A binding site that mixes greasy side chains with charged ones asks two things of a binder: cover the hydrophobic surface closely, and leave no charge buried without a partner. A nanobody faced that problem on an EthD family reductase from an unclassified Desulfovibrio. All structures and binding effects here were calculated, not measured.

The target: MALKVIISYDGTGKDRFDRGYYCKNHIPHVRRVWEPFGLLDIRPFFPGIEREAQGTICISQCVFKDKAAMEAAFAAPGTQELMDDIPNFTDLPMQAGILSAMES

The starting nanobody, numbered sequentially along its chain: QVQLQESGGGLVQPGGSLRLSCAASGLTAYNYYMSWYRQAPGKERELVATTYNNLFGSQYADSVKGRFTISRDNAKNTVSLQMNSLKPEDTAVYYCNLRVLPRGGREDYWGQGTQVTVSS

Every swap was in the nanobody, and each variant was built on and compared with the reference, the best design up to that point.

## Proline at 52

Y52->P replaced a CDR2 tyrosine that lay against target M83, I86 and M94. Predicted affinity was lower, and the complex could not be modelled reliably. Proline gives up the aromatic ring and constrains the backbone, and either could have mattered.

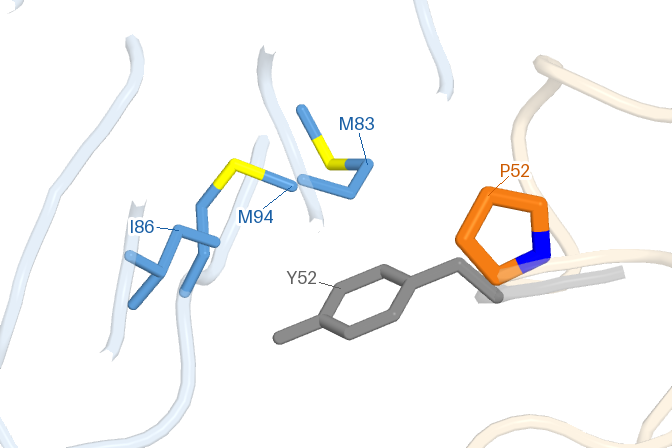
Y52->P laid onto the earlier pose near target M83, I86 and M94, with the old side chain gray, the new one orange and target residues blue. The close-ups each come from a single predicted structure, whose polar contacts are dashed; the discussion ignores those that don't recur across predictions.

## Valine at 52

Y52->V put a small, branched hydrophobe at the same spot. It too was a predicted loss, with an uncertain placement. Greasiness alone seemed insufficient, perhaps because valine lacks tyrosine's reach.

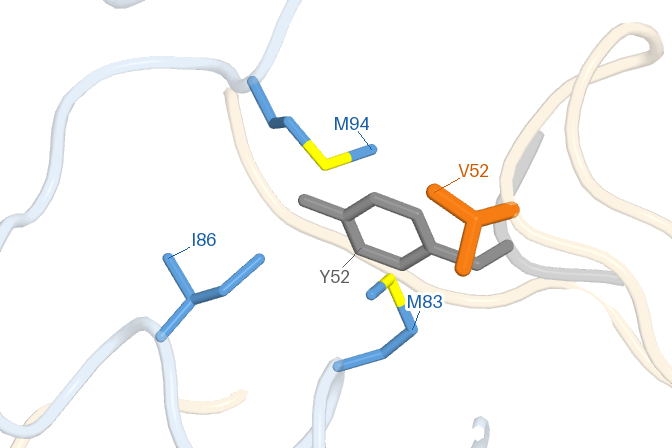
Y52->V beside target M83, I86 and M94.

## Positions 31 and 57

N31->K + G57->L enlarged a CDR1 residue that grazed the target around D91 and a CDR2 residue that grazed target F74, T79 and Q80. The calculation disfavored the pair and found no dependable pose. Crowding at either position was possible.

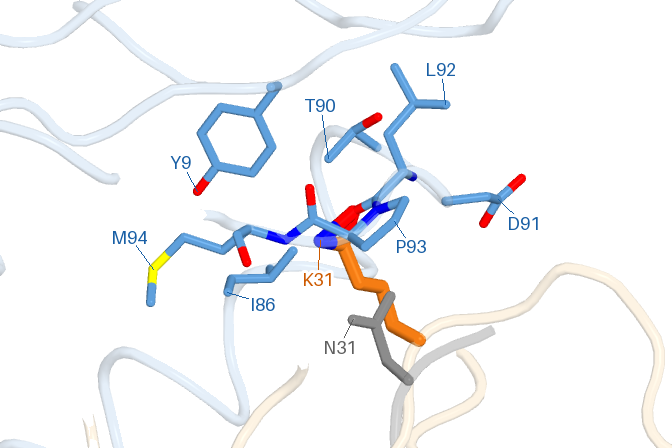
N31->K near target I86, D91, P93 and M94.

## Positions 30 and 56

Y30->S + F56->G removed two rings. Y30 had rested on target D91, and F56 among target hydrophobes including W34, F74 and M83. This was a poorer predicted binder, with no clear pose to show which swap mattered.

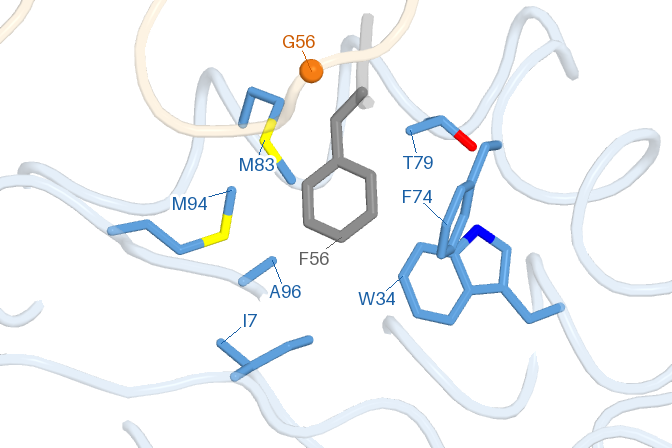
F56->G laid onto the earlier pose near target W34, F74, M83 and A96.

## Phenylalanine at 54

N54->F replaced a CDR2 asparagine that had no consistent target contact. The result was a predicted gain and became the reference. F54 settled against target M83, I86 and M94, probably helping by covering their nonpolar surface.

The pose shifted too. Y52 left target M94 and picked up T79, Y33 reached target M83, and N31 hydrogen-bonded to the target's M94 backbone. L55 lost target A96, and F56 lost target W34.

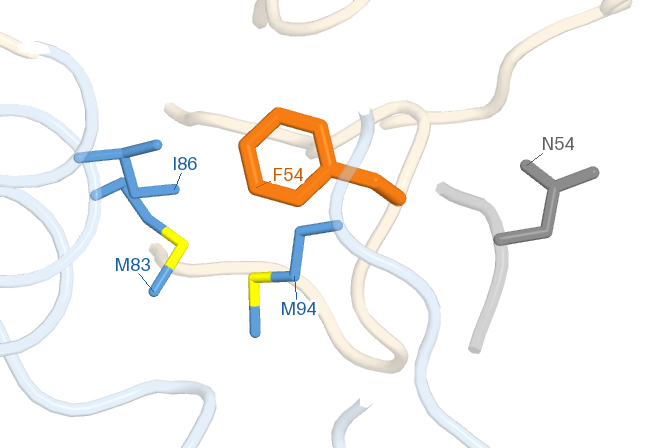
N54->F near target M83, I86 and M94, with the old binder laid onto the new pose.

## Positions 30 and 101

Y30->E + L101->M altered the residues resting on two target prolines, P93 and P87 respectively. A large predicted loss followed, without a trustworthy structure. Glutamate might have been repelled by nearby target D91, but the swaps were not separated.

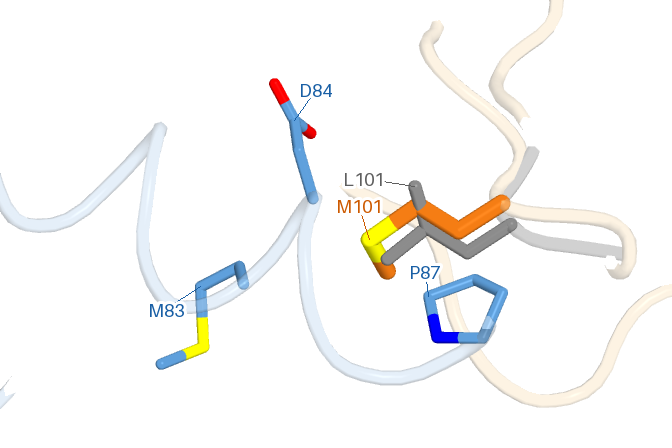
L101->M beside target M83, D84 and P87.

## Positions 52 and 58

Y52->D + S58->R put charges into CDR2, where Y52 lay along target T79, Q80 and M83 and S58 brushed target A75. Predicted affinity was much lower and the pose unresolved. As before, losing the ring at 52 was a plausible cause, though arginine may have contributed.

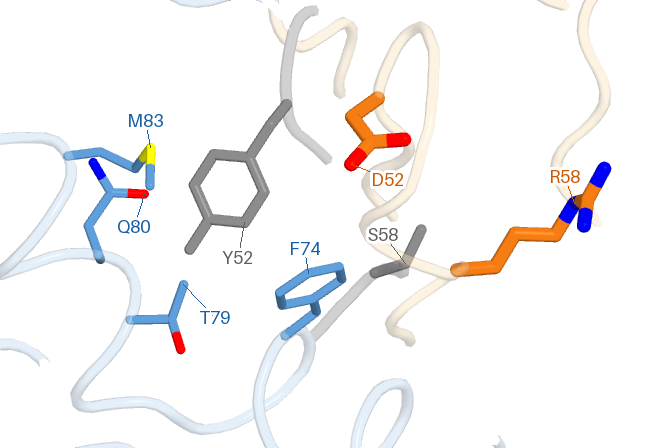
Y52->D + S58->R near target F74, T79, Q80 and M83.

## Positions 55 and 99

L55->V + R99->F shortened a leucine touching target F74 and M83 and removed a CDR3 arginine salt-bridged to target D84. The variant was strongly disfavored and could not be placed with confidence. Phenylalanine cannot pair with a carboxylate, although the shorter valine could also have hurt.

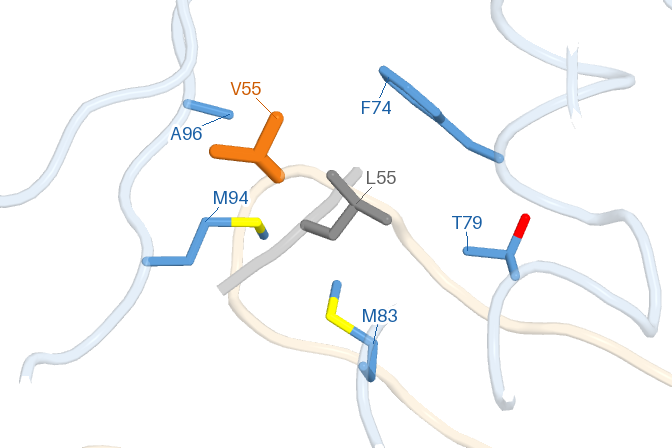
L55->V near target F74, M83, M94 and A96.

## Alanine at 57

G57->A added a methyl group to a residue with no lasting target contact. It was a far poorer predicted binder, with no reliable pose. The contacts did not explain why.

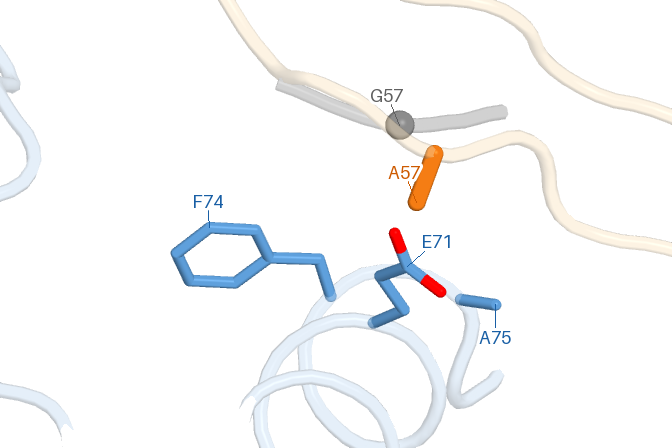
G57->A near target E71, F74 and A75.

## Positions 102 and 103

P102->V + R103->G changed the middle of CDR3. P102 skimmed target P87 and D91, while R103 pressed against the positively charged target R16. The calculation favored the pair, and both swaps were kept.

V102 remained peripheral, G103 preserved a backbone hydrogen bond to target D91, and Y33 traded packing on target M83 for D84. Relief of charge repulsion was a likely reason, though neither swap was tested alone.

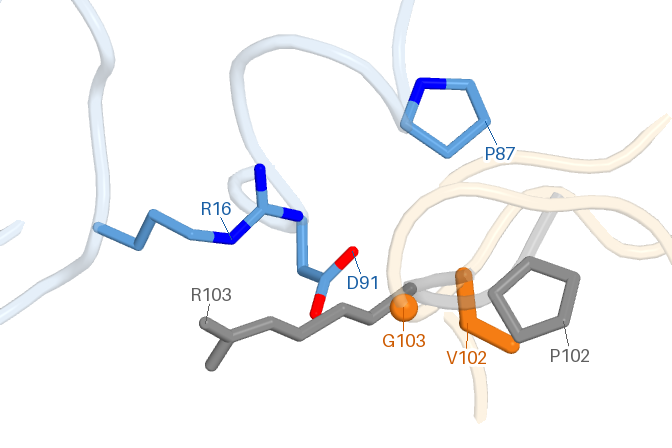
P102->V + R103->G near target R16, P87 and D91.

## Positions 58 and 104

S58->L + G104->Y added bulk where S58 brushed target A75 and G104 made a backbone-to-backbone hydrogen bond with target P87. Predicted affinity fell steeply, leaving the pose in doubt. That close backbone approach may need glycine, but the leucine was an equally open suspect.

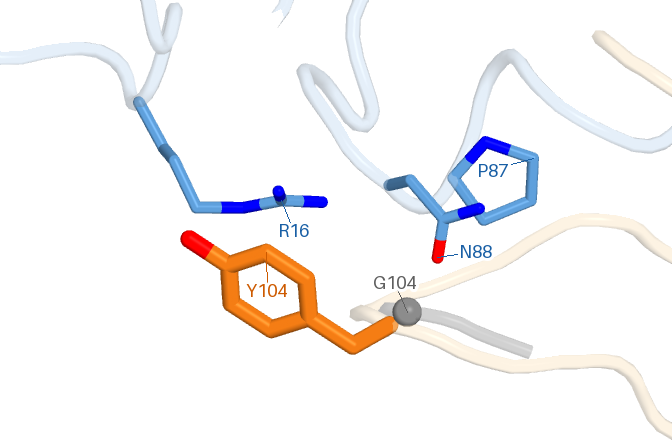
G104->Y near target R16, P87 and N88.

## Serine at 56

F56->S removed a ring that now lay on target F74, A96, G97 and I98. Predicted affinity was essentially unchanged, so the reference stayed. Serine only grazed target M70 and F74, suggesting that the ring contributed less than its contacts implied.

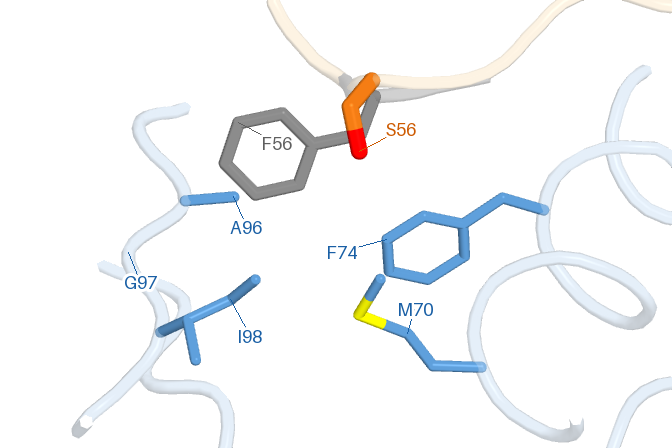
F56->S near target M70, F74, A96, G97 and I98.

## Positions 30 and 57

Y30->K + G57->A replaced the tyrosine on target P93 and revisited the glycine that lacked a steady contact. This was a better predicted binder and became the reference.

K30 only brushed target P93, while A57 met target F74. Y33 returned from target D84 to M83 and L55 gained target M94, but F54 lost target I86 and N31 its bond to target M94. Lysine may have suited the nearby acidic target D91. Since G57->A alone had been strongly disfavored earlier, its effect apparently depended on the surrounding sequence.

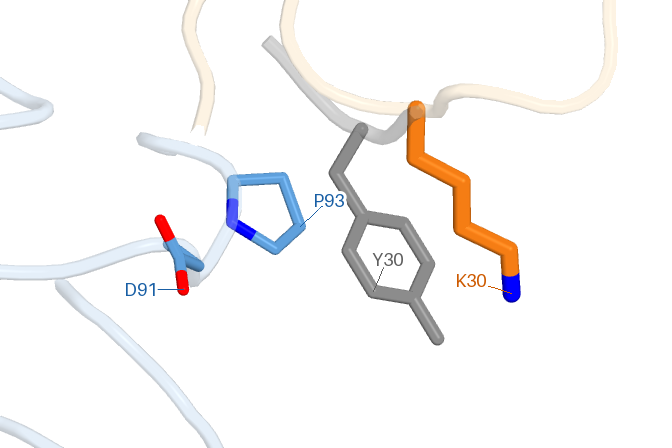
Y30->K beside target D91 and P93.

## Glutamate at 99

R99->E reversed the charge of the arginine paired with target D84. The predicted loss was large, and no convincing pose emerged. With both replacements of R99 faring badly, the salt bridge looked important, and glutamate probably added repulsion.

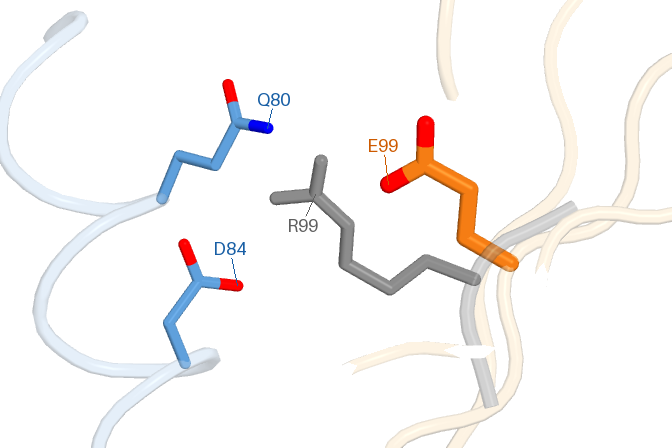
R99->E near target Q80 and D84.

## Positions 56 and 105

F56->V + G105->P shrank the ring lying on target F74 and A96 through I98, and stiffened CDR3 where it grazed target P87. The calculation strongly disfavored this variant and left its placement uncertain. Serine had been tolerated at 56, so proline or valine's branching seemed likelier causes than ring loss.

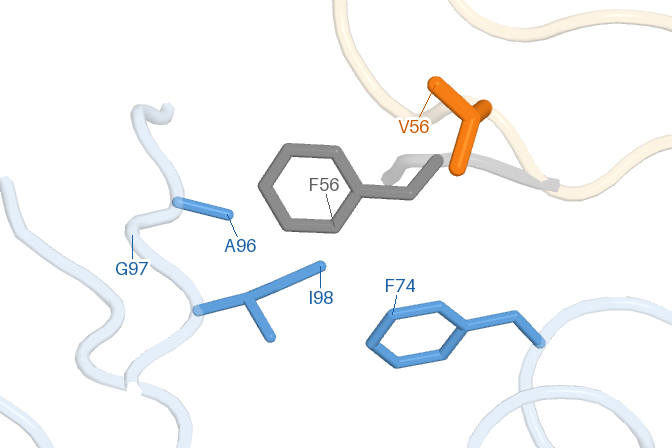
F56->V near target F74, A96, G97 and I98.

## Serine at 56 again

F56->S removed the same ring, this time with K30 and A57 present. It gave a predicted gain and was carried forward.

S56 had no stable contact, but F54 gained target F74 and A96, and K30 settled on target P93. L55 lost target M83 and M94. Removing one ring may have let the other fit better, a benefit that evidently depended on context.

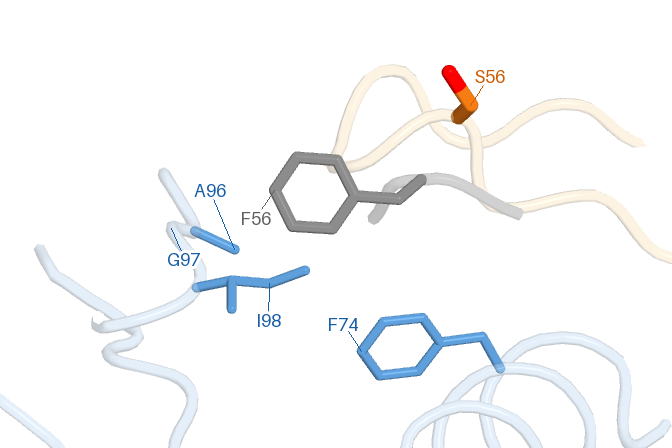
F56->S near target F74, A96, G97 and I98.

## Positions 105 and 106

G105->S + R106->W changed the glycine skimming target P87 and another arginine salt-bridged to target D84. Predicted affinity was far lower.

S105 stayed marginal, while W106 lay against target M83, D84 and P87 and hydrogen-bonded to the target backbone. L101 lost target M83 and gained D91, and G103 lost its bond to target D91. The new contacts apparently could not replace that bond and the charge pair, though serine may have shared responsibility.

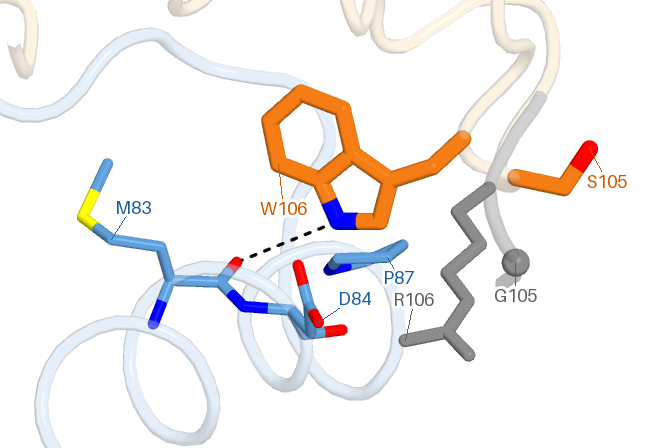
G105->S + R106->W near target M83, D84 and P87.

## Isoleucine at 101

L101->I moved the branch point of a side chain touching target M83 and P87. It was a predicted loss. I101 kept only target P87, and K30 lost target P93, although R106 packed against target D84. Leucine's shape probably reached the methionine better.

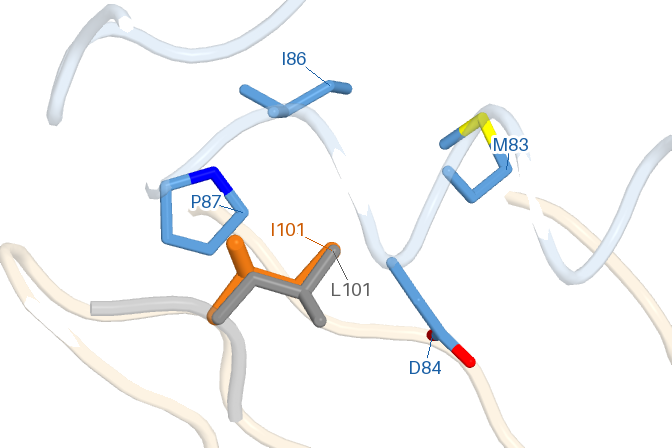
L101->I near target M83, D84, I86 and P87.

## What the predictions favor

The best design carried Y30->K + N54->F + F56->S + G57->A + P102->V + R103->G. It was a far better predicted binder than the start, with a confidently modelled interface.

Its sequence: QVQLQESGGGLVQPGGSLRLSCAASGLTAKNYYMSWYRQAPGKERELVATTYNFLSASQYADSVKGRFTISRDNAKNTVSLQMNSLKPEDTAVYYCNLRVLVGGGREDYWGQGTQVTVSS

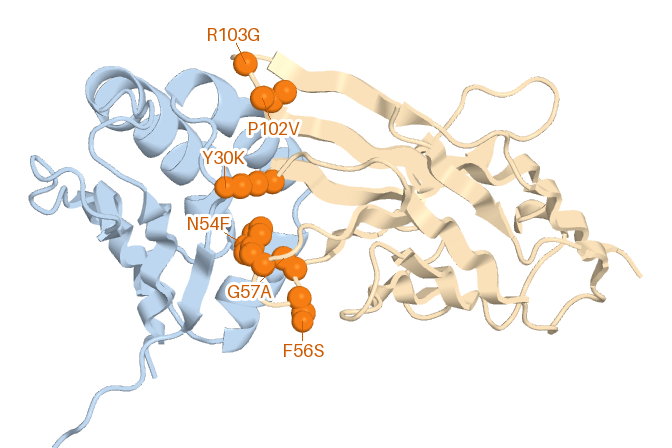
The final complex, with the target pale blue, the binder pale orange and side chains that differ from the start as orange spheres.

The predictions favor a hydrophobic CDR2, with an aromatic at 54 covering target F74, M83, M94 and A96 and leucine at 55 beside it. Tyrosines at 33 and 52 supply packing and hydrogen bonds along the target helix around Q80. Position 56 can be small and polar, while alanine at 57 was favored only in combination.

In CDR3, they favor arginines at 99 and 106 for target D84, leucine at 101 for target M83 and P87, and glycines at 103 and 104 bonding through their backbones. In CDR1, K30 and N31 meet the target loop from D91 to P93.

The predictions argue against shrinking Y52, placing negative charge opposite target D84, and trading a salt bridge for bulk. Less certainly, since those swaps came in pairs, they discourage positive charge beside target R16 and replacing the glycines at 104 and 105.